# Design review: a minibinder against an SMI1/KNR4 family protein

The target was an SMI1/KNR4 family protein from Actinomycetes.

Target sequence: MEPESHWAGLLADYAPPHPERSWFEPRLWPLLRAAAGQPALRRVYPIISLNRLTVFHSPEVFRRAPEDRWPAVVVGSDGLYAVVSDVWSDEATMVLTTADPGLAAEKLASLVEEILDDGM

The starting design was a 91-residue helical minibinder: SKNYEKLENAIISSKNLFVFRAKSGSKDAKKAAKKLQKLLEAASNEDPEKAKEKLNETVEYLIEKGLMKESVREDMEIIRGLIDYLIKQSQ

Backbone model:
Amino acid sequence: MEPESHWAGLLADYAPPHPERSWFEPRLWPLLRAAAGQPALRRVYPIISLNRLTVFHSPEVFRRAPEDRWPAVVVGSDGLYAVVSDVWSDEATMVLTTADPGLAAEKLASLVEEILDDGM
Amino acid sequence: SKNYEKLENAIISSKNLFVFRAKSGSKDAKKAAKKLQKLLEAASNEDPEKAKEKLNETVEYLIEKGLMKESVREDMEIIRGLIDYLIKQSQ
């Protein structure tokens, strides 16, 4: 299945009106909109897990044990987006913290482009 | 359902953390991953009461082995909230 259908599915799932299941879901919507507009991100598969938007080469990579490091955007309880370079590190390395979902999406796209350039 | 898919993705994300750490040789991380796998099985069966039981067992183990760092604690609380929501929906 194409990455774009996964983006479309997530956008539909998180669009307003937001369910009252969690404190972070309303903040995922603006992030998803901004991220879906990034060309590099449309080449990878998005996964929402916990309070995080992560991206992978395929949905299989997420479901299988990871072999490579992948970046993510974490929605903080403080209302800020934290872009991390390695979603599975014990010490999540924050490379950007911002209230702006557009900046978070741009930084995530930049990290993904570095991964794709390293010889996917 | 979409709600169980969200729960499954949350559990998989937590399991992957410990799978990655187990590759560096941690037997405690390996067992944590196995407990999270059993939690995932309960969620995949859409059995939220069993999932709650497995979550409690997992959390107890993580505390016992000193594996409950701040980010892990936050992850477990999100998973607990998802399970509690699903239990309420089933009543």
């Amino acid at each position: 299945m194409e990455p774009e259908s996964h983006w479309a599915g997530l956008l539909a799932d998180y669009a307003p009106p937001h369910p009252e299941r969690s404190w972070f879901e309303p903040r995922l919507w603006p992030l998803l909109r901004a991220a879906a507009g990034q060309p590099a991100l449309r080449r990878v598969y998005p996964i929402i897990s916990l309070n995080r938007l992560t991206v992978f080469h395929s949905p299989e990579v997420f479901r299988r044990a990871p072999e490579d490091r992948w970046p993510a955007v974490v929605v903080g309880s403080d209302g800020l987006y934290a872009v991390v370079s390695d979603v599975w590190s014990d010490e999540a390395t924050m490379v950007l913290t911002t209230a702006d979902p557009g900046l978070a999406a741009e930084k995530l796209a930049s990290l993904v482009e570095e991964i794709l350039d390293d010889g996917m | 359902s979409k709600n169980y898919e969200k729960l499954e993705n949350a559990i998989i994300s937590s399991k992957n953390l410990f799978v990655f750490r187990a590759k560096s040789g941690s037997k405690d991380a390996k067992k944590a991953a196995k407990k999270l796998q059993k939690l995932l099985e309960a969620a995949s069966n859409e059995d939220p009461e069993k999932a709650k039981e497995k979550l409690n067992e997992t959390v107890e183990y993580l505390i016992e082995k000193g594996l409950m760092k701040e980010s892990v604690r936050e992850d477990m609380e999100i998973i607990r909230g998802l399970i509690d929501y699903l239990i309420k929906q089933s009543q």

The site on the target centred on the strand and loop residues from I47 to R52, with the aromatic side chains of F24, F62 and W88 around them. Target D13 and R21 lay toward one end, and the A65 to D68 loop and D90 toward the other. The binder faced this surface with helices 1 and 4.

All structures were predicted, and all effects on binding were computed from them rather than measured. Each edit was made on the working design, meaning the best-ranked sequence at that point, and compared with it.

## 1. A10L

With A10L in helix 1, the design ranked far worse than the start. The alanine had rested against target L50, whereas the leucine variant could not be placed on the target with confidence. A bulky, branched hydrocarbon probably did not fit where a methyl group had, although no reliable structure was available to confirm a clash. The alanine stayed.

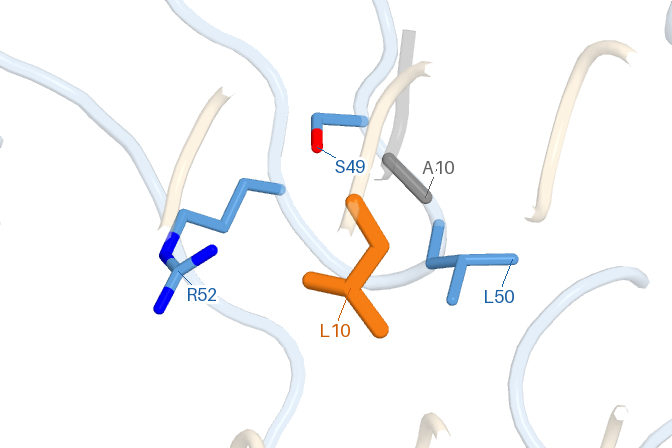
A10L beside target S49, L50 and R52, with the old side chain in gray, the new one in orange and target residues in blue. The close-ups each come from a single predicted structure, whose polar contacts are dashed; some don't hold up in repeat predictions, and the text doesn't count them.

## 2. Y85D

Y85D, in helix 4, left predicted affinity about the same. The tyrosine had lain against target R21. An aspartate could in principle pair with that arginine, but this short side chain found no consistent partner. Binder K6 also lost its proximity to the like charge of target R21. The ring's contact appeared to be worth little, and the edit was not kept.

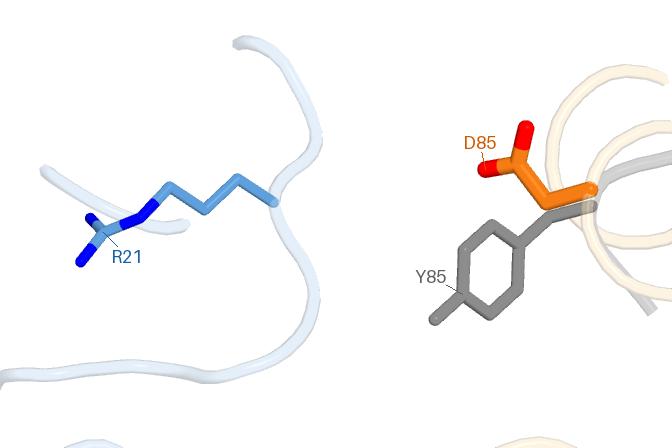
Y85D shown with target R21.

## 3. K69F

The loop edit K69F had an essentially neutral predicted effect. The lysine had only grazed target D90, and the phenylalanine made no lasting contact, so the added hydrophobic surface apparently had nothing to cover. Binder K6 again ceased to lie near target R21, with no net benefit. The working design was unchanged.

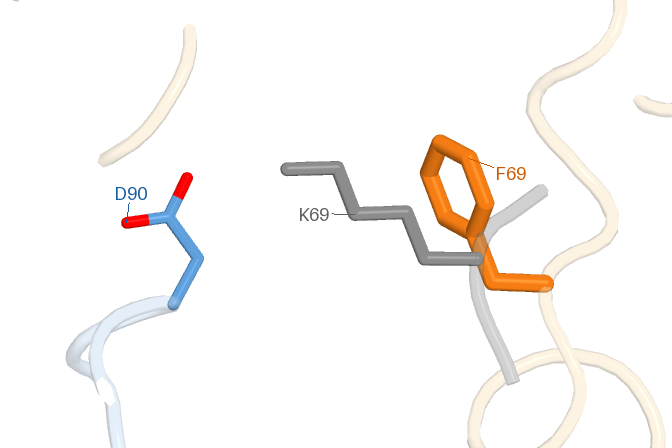
K69F shown with target D90.

## 4. N3M

The design with N3M, near the start of helix 1, ranked level with the working design. The asparagine had formed a hydrogen bond with target R21, while methionine, lacking the amide, merely brushed that residue. Hydrogen bonds at the edge of an interface compete with water, which may be why losing this one cost so little. The edit was set aside.

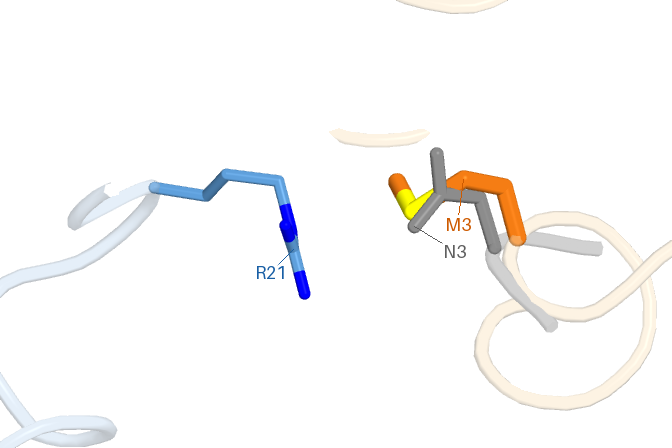
N3M shown with target R21.

## 5. K2R

K2R, also in helix 1, was not expected to alter affinity appreciably. The lysine had formed a salt bridge with target D13, and arginine preserved it while adding some close contact with the same residue. Either positive side chain seemed adequate for this pairing, and the lysine was retained.

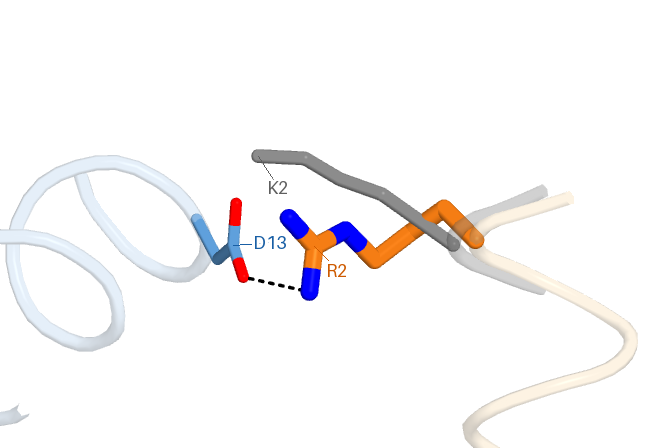
K2R shown with target D13.

## 6. D75E

Predicted affinity was lower with D75E in helix 4. The aspartate had sat against target L50 and formed a salt bridge with target R52. With glutamate, the prediction gave no dependable binding arrangement. Since the charge was the same, the likely problem was length: an extra methylene could have carried the carboxylate past the position that suited the arginine. Binder D75 remained.

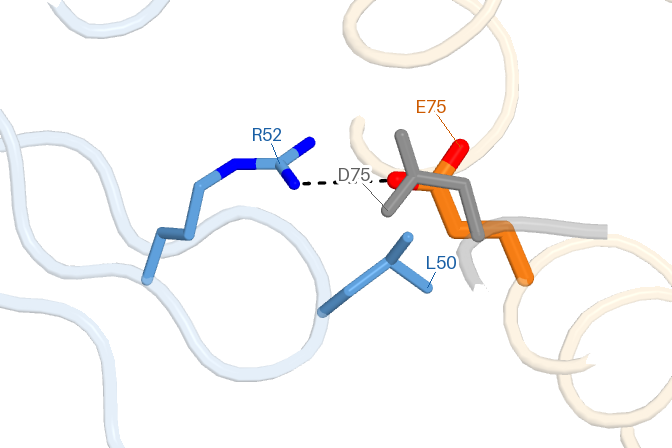
D75E shown with target L50 and R52.

## 7. L17K

The modelled interface neither improved nor deteriorated with L17K in helix 1. Like the leucine, the lysine leaned on target W88, presumably through the hydrocarbon part of its side chain. It brought a positive charge near target R52, while the similar approach of binder K6 to target R21 disappeared. These changes may have been minor or may have offset each other. The edit was not carried forward.

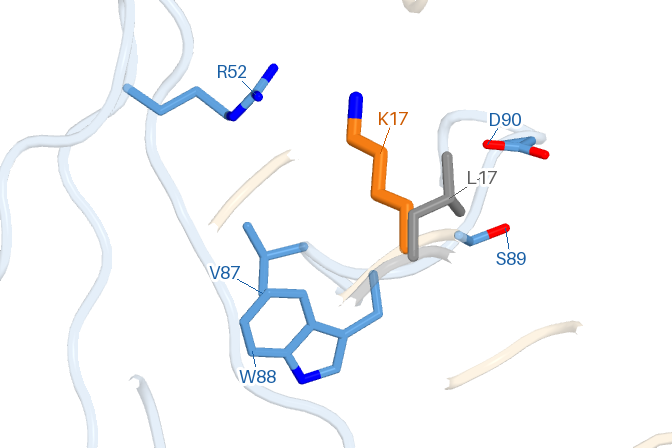
L17K shown with target R52, W88 and D90.

## 8. N3I

N3I made no real difference to the ranking. Isoleucine gave up the asparagine's hydrogen bond to target R21 and had no regular contact of its own. Together with N3M, this suggested that the interface depended little on this position at the tip of helix 1. The asparagine was left in place.

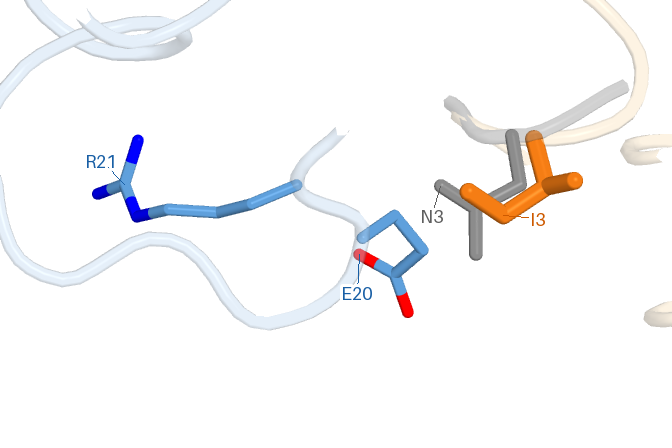
N3I shown with target E20 and R21.

## 9. V19I

Predicted affinity held steady with V19I, farther along helix 1. The valine had touched target A65, but the isoleucine, though larger, did not consistently reach the target. That small nonpolar contact was probably a minor contributor. The starting sequence was still the working design.

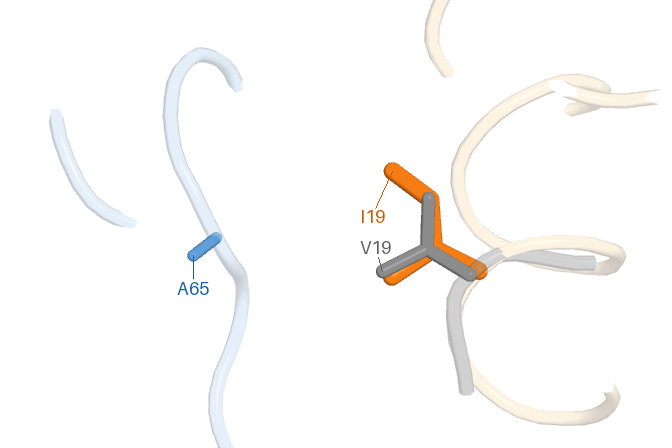
V19I shown with target A65.

## 10. S13D

The predicted effect of S13D, in the middle of helix 1, was large and positive. The serine had made a hydrogen bond to target R52 and lain against F62. The aspartate formed a salt bridge with R52, made hydrogen bonds to target S49 and W88, and fitted closely against S49, L50 and F62. Its backbone also formed a hydrogen bond with W88.

This part of the target offered a positive charge next to hydrogen-bond donors. A carboxylate can engage such groups together in a way that a neutral hydroxyl cannot, which probably explained the size of the gain. The S13D variant became the working design.

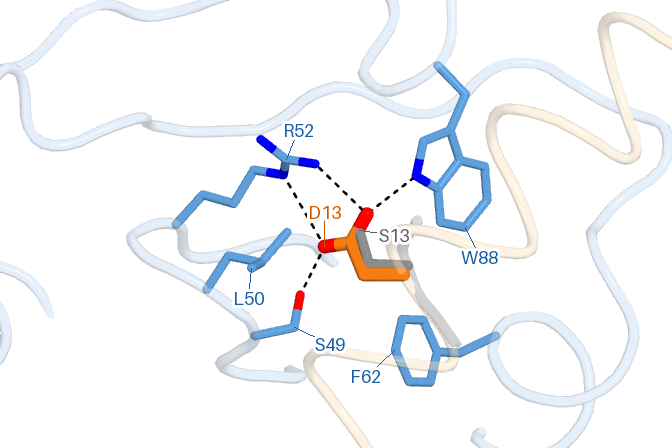
S13D among target S49, L50, R52, F62 and W88.

## 11. N16W

N16W, in helix 1, ranked about the same as the new working design. The asparagine had made a hydrogen bond to the backbone of target F62 and contacted A65 and W88. Tryptophan preserved these interactions and extended to target R64 and P66. There was evidently room for a large ring, but the broader contact brought no predicted advantage, and the edit was not adopted.

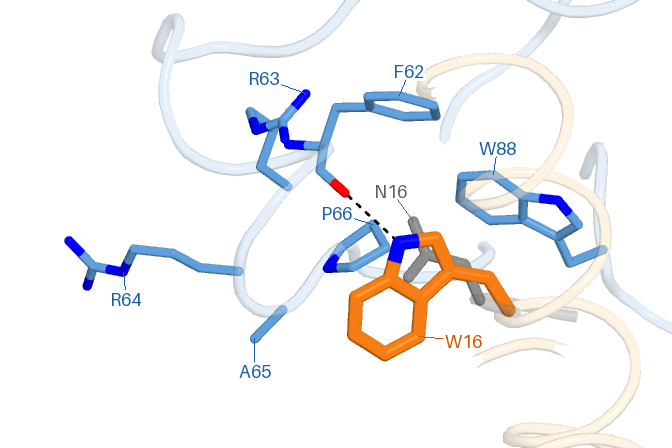
N16W shown with target F62, R64, A65, P66 and W88.

## 12. F20K

With F20K in helix 1, predicted affinity was largely unchanged. The phenylalanine had lain across target P66, E67 and W88. Lysine stayed against W88 and formed a salt bridge with target D86, while binder K23 gained one with target E67. The new charge pairs may have made up for the lost ring contacts. The working design kept its phenylalanine.

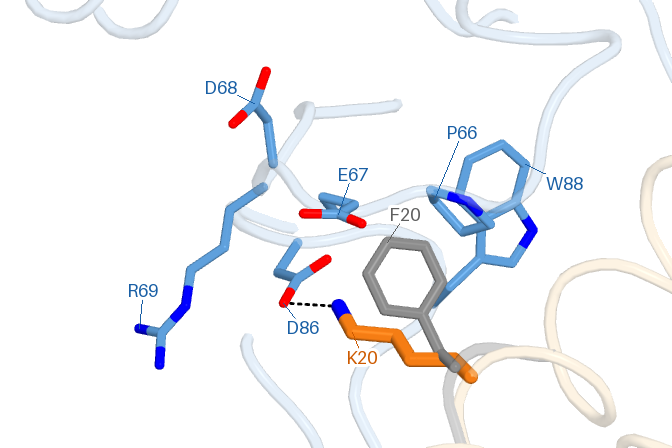
F20K shown with target P66, E67, D86 and W88.

## 13. F20T

F20T was also neutral in its predicted effect. The small threonine lost the ring's contacts with target P66 and E67 and only skimmed W88. Because it gained no salt bridge in return, compensation was not needed to explain the lysine result. The simpler reading was that binder position 20 contributed little. This edit was dropped too.

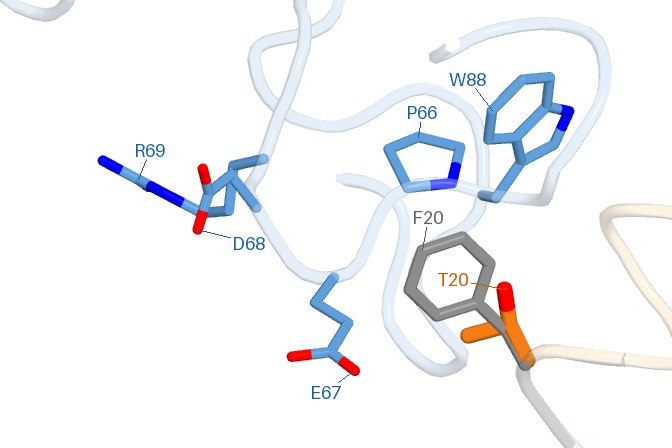
F20T shown with target P66, E67 and W88.

## 14. D13N

The binder edit D13N was expected to reduce affinity sharply. Asparagine still lay against target S49 and F62 and kept a hydrogen bond to W88. It lacked the salt bridge with R52, the hydrogen bond to S49, the contact with L50 and the backbone bond to W88. Elsewhere, binder N9 exchanged close contact with target S49 for a backbone hydrogen bond, and binder I78 lost touch with target N51.

Asparagine is nearly the same size and shape as aspartate, so this comparison pointed to the charged carboxylate as the important feature. The aspartate was retained.

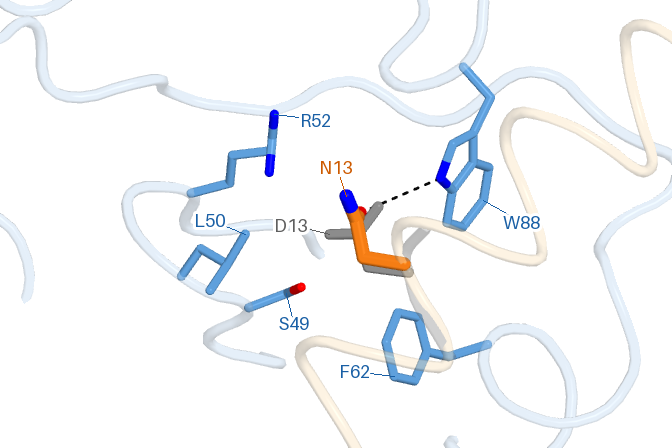
Binder D13N among target S49, L50, R52, F62 and W88.

## 15. N16P

The modelled interface deteriorated severely with N16P. Proline kept neither the hydrogen bond to the backbone of target F62 nor the contacts with A65 and W88, and the binder shifted on the target. Binder K2 lost close contact with target D13, as did binder N9 with target S49 and F62. In the new position, binder K6 met target R21, binder F18 met target W88, and the backbone of binder D13 formed a hydrogen bond with target S49.

Proline lacks the backbone NH that a helix needs. Since tryptophan had been tolerated here, distortion of helix 1 was a likelier cause than crowding, perhaps compounded by the lost bond to F62. The edit was rejected.

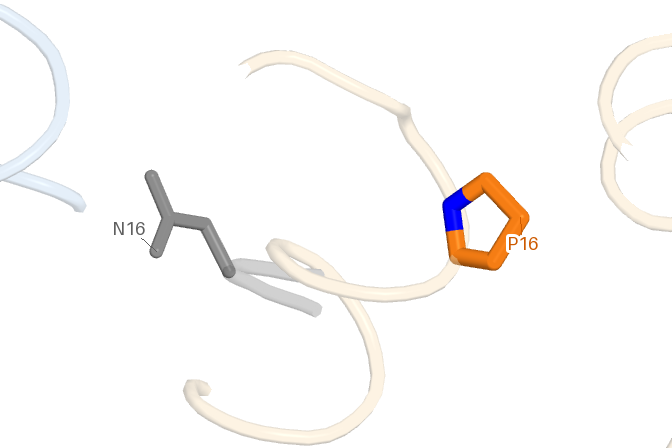
N16P, with the old binder laid onto the new pose.

## 16. A10D

Predicted affinity was higher with A10D in helix 1. The aspartate maintained the alanine's contact with target L50 and added a hydrogen bond to that residue's backbone. Binder K6 also gained a hydrogen bond to the L50 backbone, while losing its salt bridge with target E25. Binder N9 and D13 came against target R63, and N9 left target S49 and F62.

The contrast with A10L suggested that this position could take more than a methyl group if the side chain was compact and could accept a hydrogen bond from the target backbone. The working design now carried A10D+S13D.

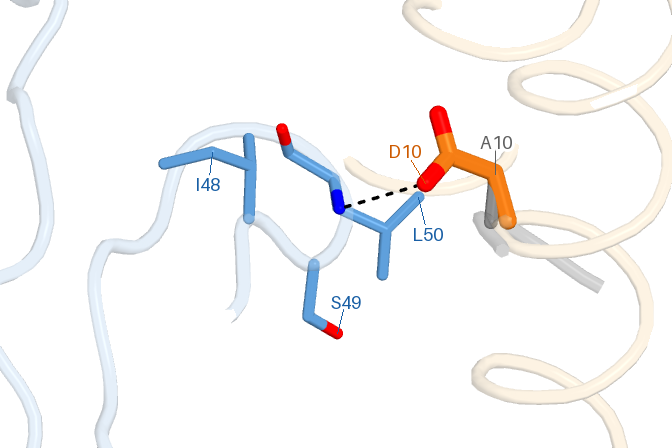
A10D shown with target I48, S49 and L50.

## 17. D10L

D10L had a strongly negative predicted effect. It removed the carboxylate that had bonded to the backbone of target L50, and no trustworthy placement of the binder emerged. Leucine had also fared badly against alanine, which made no such bond, so the lost hydrogen bond was unlikely to be the whole cause. Nonpolar bulk next to the target backbone was a plausible explanation for both results. Binder D10 stayed.

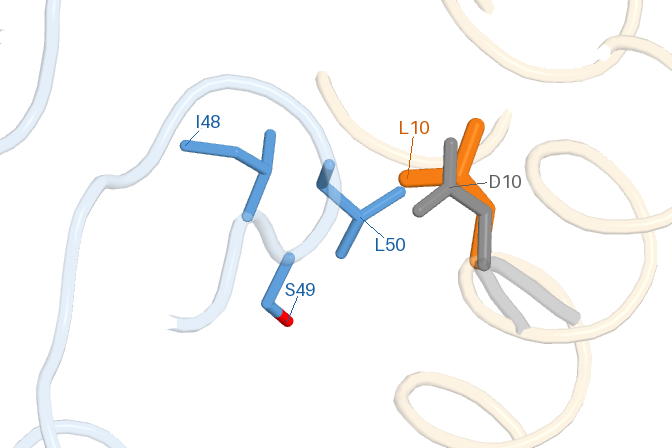
D10L laid onto the earlier design's pose, with target I48, S49 and L50.

## 18. L17Y

The modelled interface improved with L17Y in helix 1. Tyrosine rested against target W88, as leucine had. Elsewhere, binder K6 gained contact with target R21, I48 and S49, while binder N9 and D13 lost their contacts with target R63, including a salt bridge from D13. An aromatic ring may have suited the tryptophan better than leucine or lysine did, but the contacts alone did not establish the reason. The edit was carried forward.

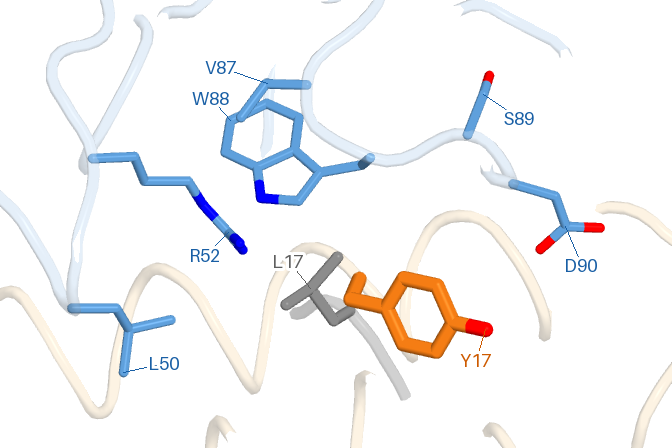
L17Y shown with target L50, R52, W88 and D90.

## The final design

The best design overall carried A10D+S13D+L17Y and ranked far better than the start. These edits all lay along the target-facing side of helix 1, and the interface was predicted with confidence.

Final sequence: SKNYEKLENDIIDSKNYFVFRAKSGSKDAKKAAKKLQKLLEAASNEDPEKAKEKLNETVEYLIEKGLMKESVREDMEIIRGLIDYLIKQSQ

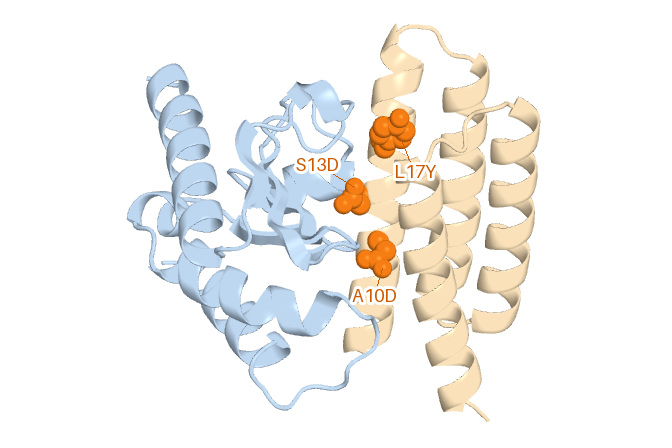
The whole final complex, with the target in pale blue, the binder in pale orange and the side chains that differ from the start as orange spheres.

## What this target wants from a binder

Above all, the predictions favored an aspartate at binder position 13, where it paired with target R52 and formed hydrogen bonds with S49 and W88. Neutral serine and asparagine both ranked far below it. On the neighboring helical turns, they favored an aspartate at position 10, bonded to the backbone of target L50, and a tyrosine at position 17, against target W88. In helix 4, aspartate was preferred to glutamate at position 75, beside target L50 and R52. The favored pattern was thus a group of short acidic side chains around target L50 and R52, with an aromatic ring alongside.

The predictions argued against leucine at binder position 10, loss of the charge at 13, proline at 16 and a longer acid at 75. The substitutions tried at binder positions 2, 3, 19, 20, 69 and 85 made little difference, as did tryptophan at 16. Contacts gained or lost at those positions hardly moved predicted affinity, which appeared to depend mainly on charge and fit at the centre of the site and on an undistorted helix 1.